Scientist: What surface does this minibinder cover on its target, mycothiol acetyltransferase from Streptosporangiales? Here are the sequences.

Target: MSTERFVRTAREADIGTVVDVQVAAWRSMYSPLLPDSALAEIDSEEAAERFRVQWRDSLVNPPTSRHRLLVATDRREVVGFAALGPAGDPDCWPGTDAEVYALHVHPDRVRDGHGSRLLNAAVDHLIDDGFHTALLWVLESPNPLRSFAEAAGWRFDGATRELNLGSPLPMVRLHAAVGG

Starting binder, 68 residues: MTEEERLTRRARAMASPWTLPFLLPKGATIKMRLTLPDDRVIEVEVSRDSFEDPIRVEGRIVPAPGAR

Colleague: It covers a target loop around Asp89 and Pro90, a strand edge near Thr160 to Leu163, and a largely helical region rich in aromatic side chains. All structures and binding effects here are a model's predictions, plausible estimates rather than measurements.

Scientist: Take that binder as the working design. What happens with tryptophan in place of Leu23 and leucine in place of Met32?

Colleague: Binder Leu23, in the long loop, touches target Trp26, and Met32, in the first strand, touches target Arg161. Predicted binding is essentially unchanged, so neither edit is kept. The new side chains meet target Phe51 and Leu163 respectively, perhaps trading one contact for a comparable one.

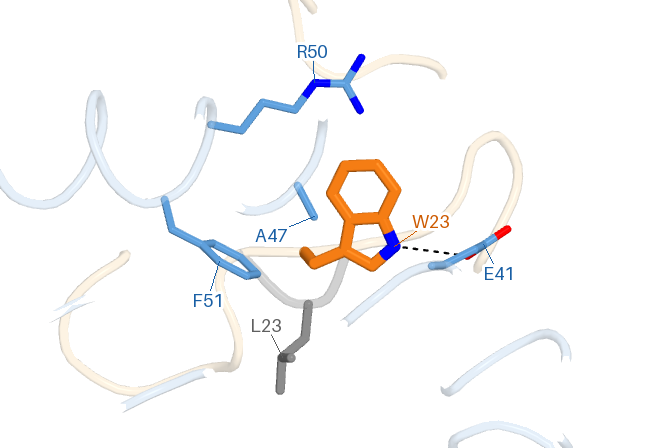
Tryptophan (orange) in place of Leu23 (gray, overlaid on the new pose), with target Glu41, Ala47, Arg50 and Phe51 in blue. These views use one predicted model apiece and draw its polar contacts as dashes; a bond that most other predictions lack is treated as absent in the text.

Scientist: What about lysine alone in place of Met32, beside target Arg161?

Colleague: Predicted binding is improved, and this mutant becomes the working design. Lys32 forms a salt bridge with target Asp89 and lies against Trp137 and Arg161. The bridge probably outweighs repulsion from that arginine, although the binder's pose also shifts.

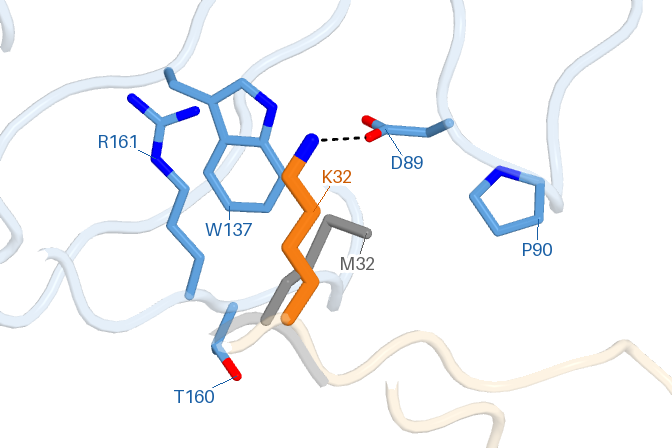
Lysine in place of Met32, with target Asp89, Trp137 and Arg161.

Scientist: And alanine in place of Pro17?

Colleague: That loop proline now rests on target Gln54. Predicted binding is greatly reduced, and proline stays. The mutant cannot be placed reliably on the target. Proline restricts the backbone, so it may hold the neighboring binder Trp18 in its pocket.

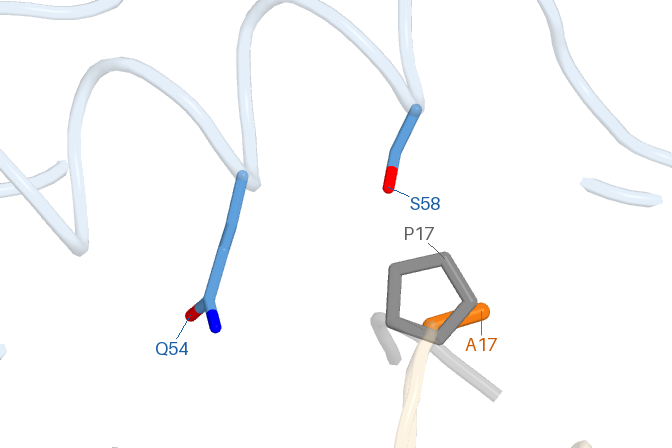
Alanine in place of Pro17, with target Gln54 and Ser58.

Scientist: Suppose we put arginine in place of Lys32, the partner of target Asp89.

Colleague: Predicted binding is sharply reduced, so lysine remains. There is no trustworthy bound structure to inspect, but positive charge alone is evidently insufficient. Arginine's broad end may fit poorly between target Trp137 and Arg161, where methionine, leucine and lysine are all accommodated.

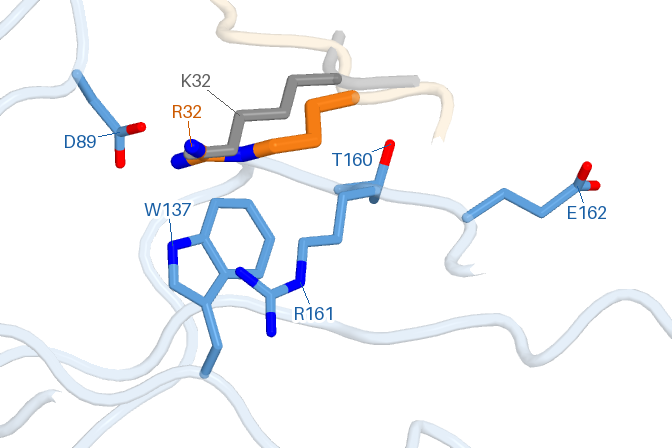
Arginine in place of Lys32, overlaid on the earlier pose, with target Asp89, Trp137 and Arg161.

Scientist: How does proline in place of Thr35 fare?

Colleague: That threonine, in the first strand, has no consistent target contact. The edit improves predicted binding and is carried forward. Pro35 sits against target Gly158 and Ala159, while binder Leu34 gives up Ala159. Such small residues leave the backbone exposed, which likely suits a compact ring.

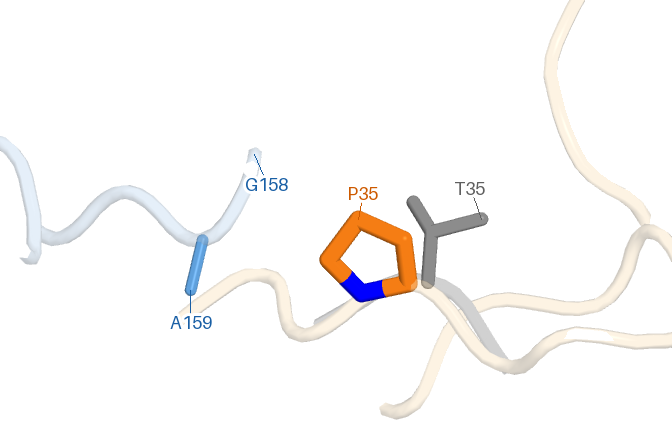
Proline in place of Thr35, with target Gly158 and Ala159.

Scientist: What of leucine in place of Ala28?

Colleague: This loop alanine only grazes target Leu163, Asn164 and Leu165. Predicted binding is about the same, and alanine stays. Leucine does reach Leu165, but binder Leu20 loses target Trp26 and Phe51, so gains and losses may cancel.

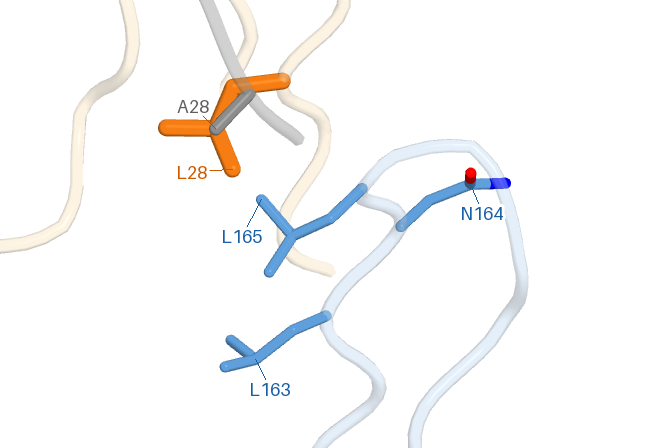
Leucine in place of Ala28, with target Leu163, Asn164 and Leu165.

Scientist: And glutamine in place of Leu34?

Colleague: From the first strand, Leu34 contacts target Pro90, Asp91 and Trp137. This mutant has greatly reduced predicted binding and is set aside. Its placement is uncertain, but the proline and tryptophan rings presumably favor a hydrocarbon neighbor. An amide there could lose water without gaining hydrogen bonds.

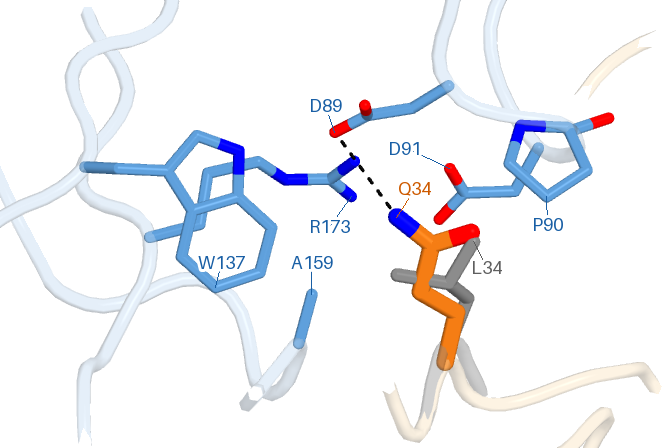
Glutamine in place of Leu34, with target Pro90, Asp91 and Trp137.

Scientist: What does glutamine do in place of Ala13?

Colleague: Ala13, in the binder's helix, makes no lasting contact with the target. Predicted binding is effectively unchanged, and the edit is dropped. Glutamine finds no steady partner either, probably because the position lies outside the interface.

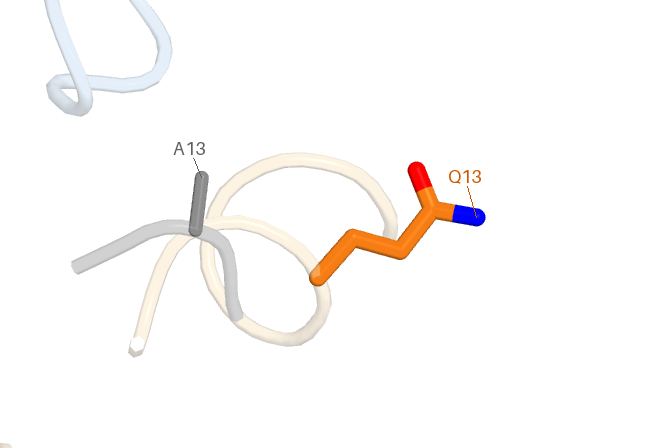
Glutamine in place of Ala13, with the old binder overlaid on the new pose and no target residue close enough to draw.

Scientist: Consider histidine in place of Lys26 together with phenylalanine in place of Pro35.

Colleague: Lys26, in the loop, touches target Glu41 and hydrogen-bonds to it through the binder backbone, while Pro35 covers target Gly158 and Ala159. Predicted binding is strongly reduced, so both originals stay. No dependable pose emerges. Phenylalanine may be too bulky against the target backbone, but either edit could be responsible.

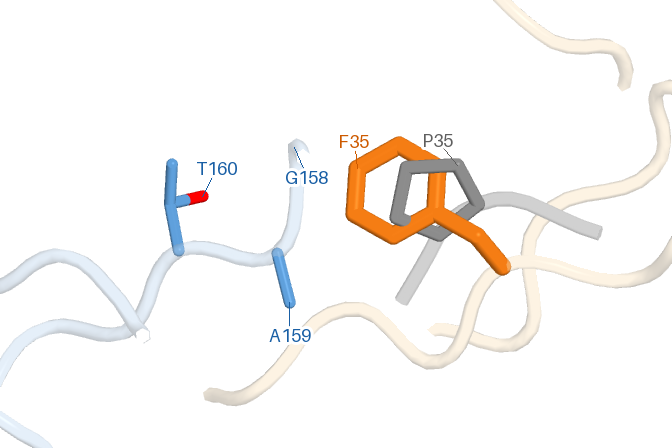
Phenylalanine in place of Pro35, overlaid on the earlier pose, with target Gly158, Ala159 and Thr160.

Scientist: How about leucine in place of Pro25?

Colleague: In the working design, this loop proline touches target Glu41 and Glu46. Predicted binding is improved, and leucine is adopted. It keeps Glu41 and reaches target Trp26, Ile42, Phe51 and Leu165. A longer, branched side chain seems to fill this hydrophobic cluster better, even though binder Leu20 withdraws from it.

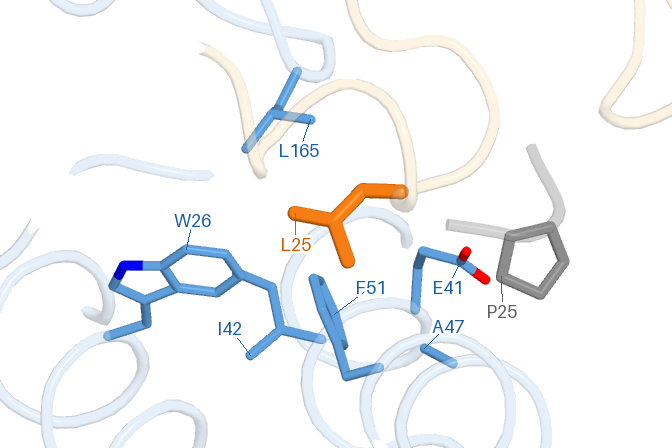
Leucine in place of Pro25, with the old binder overlaid on the new pose, among target Trp26, Ile42, Phe51 and Leu165.

Scientist: And tyrosine in place of Ala28, which still just brushes target Leu163 to Leu165?

Colleague: That leaves predicted binding about unchanged, so the working design stands. Tyrosine leans on target Leu165, as leucine did. With two larger residues making little difference, extra contact here appears to be worth little.

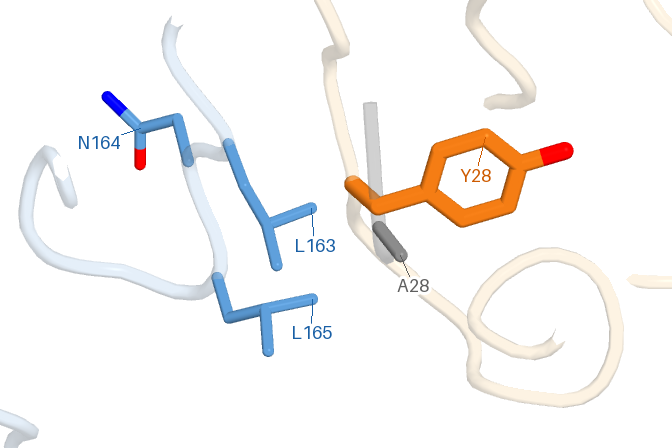
Tyrosine in place of Ala28, with target Leu163, Asn164 and Leu165.

Scientist: What follows from valine in place of Ala11?

Colleague: This helix alanine lies against target Pro90. There is no appreciable change in predicted binding, and alanine is retained. Valine touches the same proline, so its added bulk apparently finds nothing more to cover.

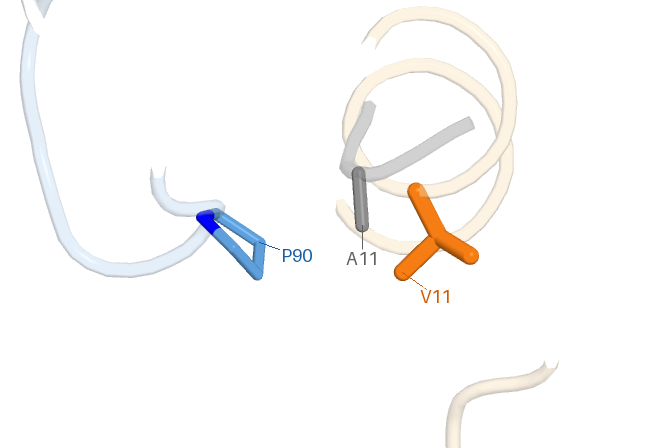
Valine in place of Ala11, with target Pro90.

Scientist: What about proline in place of Lys26, whose backbone bonds to target Glu41?

Colleague: Predicted binding is roughly unchanged, and lysine stays. Proline still touches Glu41 but, having no backbone NH, loses the hydrogen bond. That suggests neither the bond nor the positive charge is essential here.

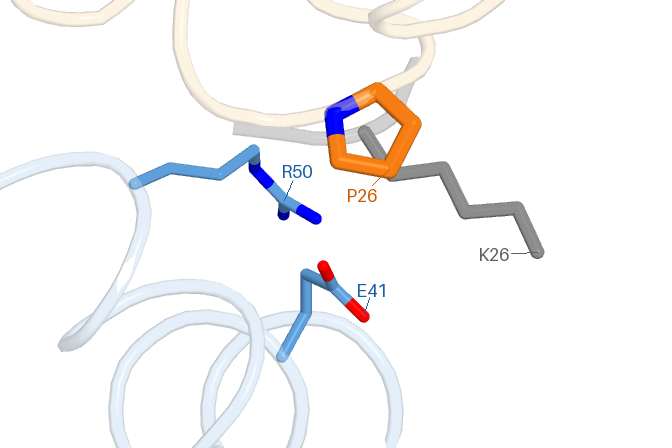
Proline in place of Lys26, with target Glu41 and Arg50.

Scientist: Take glutamate in place of Phe22, plus leucine in place of Lys31.

Colleague: Phe22, in the loop, contacts target Trp26, Tyr30 and Leu163, and Lys31, in the first strand, pairs backbone to backbone with target Glu162. Together the edits improve predicted binding, and both are kept. Glu22 loses Tyr30 but retains the other two and forms a salt bridge with target Arg161. Leu31 preserves the backbone pairing. The bridge is a plausible reason, especially with binder Lys32 so near that arginine, but neither edit is assessed alone.

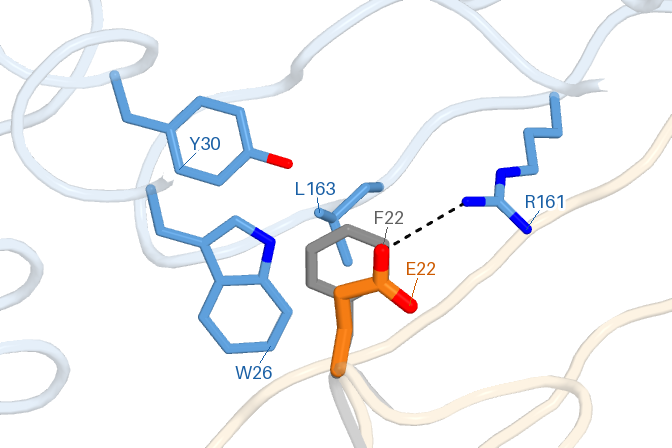
Glutamate in place of Phe22, with target Trp26, Tyr30, Arg161 and Leu163.

Scientist: In the binder's second strand, what about phenylalanine in place of Ile42 and tyrosine in place of Val46?

Colleague: Neither old residue consistently reaches the target in the working design. Predicted binding is improved, so the pair is carried forward. Phe42 rests on target Pro90, which Tyr46 only skims, and binder Lys32 regains target Trp137. Aromatic rings sit well against proline, which may explain the gain, though the two contributions cannot be separated.

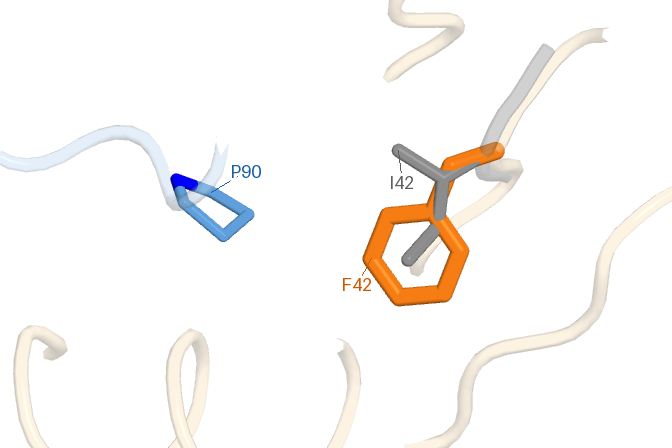
Phenylalanine in place of binder Ile42, with target Pro90.

Scientist: And methionine in place of Leu7, with tyrosine in place of the binder's Phe51?

Colleague: Leu7, in the helix, scarcely reaches target Pro90, and binder Phe51, in a loop, lies against target Arg50. Predicted binding is much the same, and neither edit is taken up. Met7 makes fuller contact with Pro90, and Tyr51 keeps Arg50. Binder Lys26 also comes near that arginine, so repulsion might offset a gain, but the contacts do not settle it.

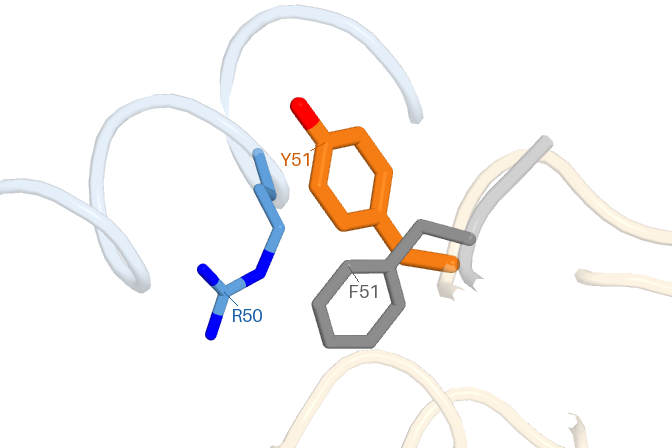
Tyrosine in place of binder Phe51, with target Arg50.

Scientist: Which design ranks highest overall?

Colleague: The working design with Glu22, Leu25, Leu31, Lys32, Pro35, Phe42 and Tyr46. Its predicted binding is greatly improved over the start, and its interface is modelled with confidence.

Its sequence is: MTEEERLTRRARAMASPWTLPELLLKGATILKRLPLPDDRVFEVEYSRDSFEDPIRVEGRIVPAPGAR

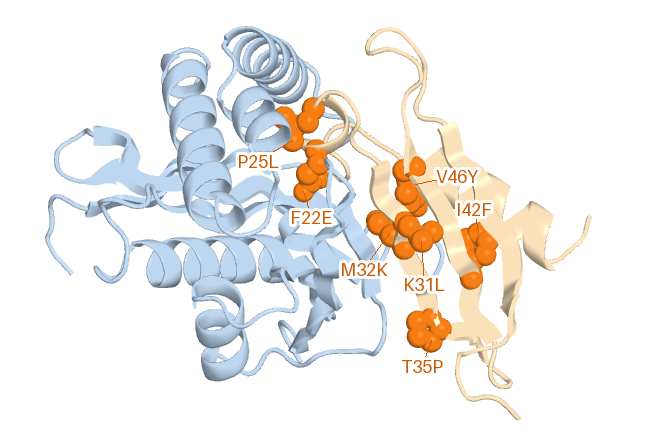
The whole final complex, with the target pale blue, the binder pale orange and side chains that differ from the start as orange spheres.

Scientist: So what does this target want from a binder?

Colleague: The predictions favor a strand whose backbone, at binder positions 29, 31 and 33, pairs with target Asn164, Glu162 and Thr160. Along it they favor lysine at 32 for target Asp89, hydrophobic leucine at 34 for Pro90 and Trp137, and compact proline at 35 for Gly158 and Ala159.

In the binder's loop, they favor proline at 17 and leucine at 25, the latter reaching the cluster around target Trp26. Binder Trp18 sits among target Trp55, His67 and Tyr101, though no mutant probes it. Glutamate at 22 near target Arg161 and an aromatic ring at 42 over target Pro90 are supported only as parts of paired edits.

The predictions argue against alanine at binder position 17, arginine at 32, glutamine at 34, and histidine at 26 combined with phenylalanine at 35. The larger side chains tried at 11, 13 and 28 bring no clear predicted benefit.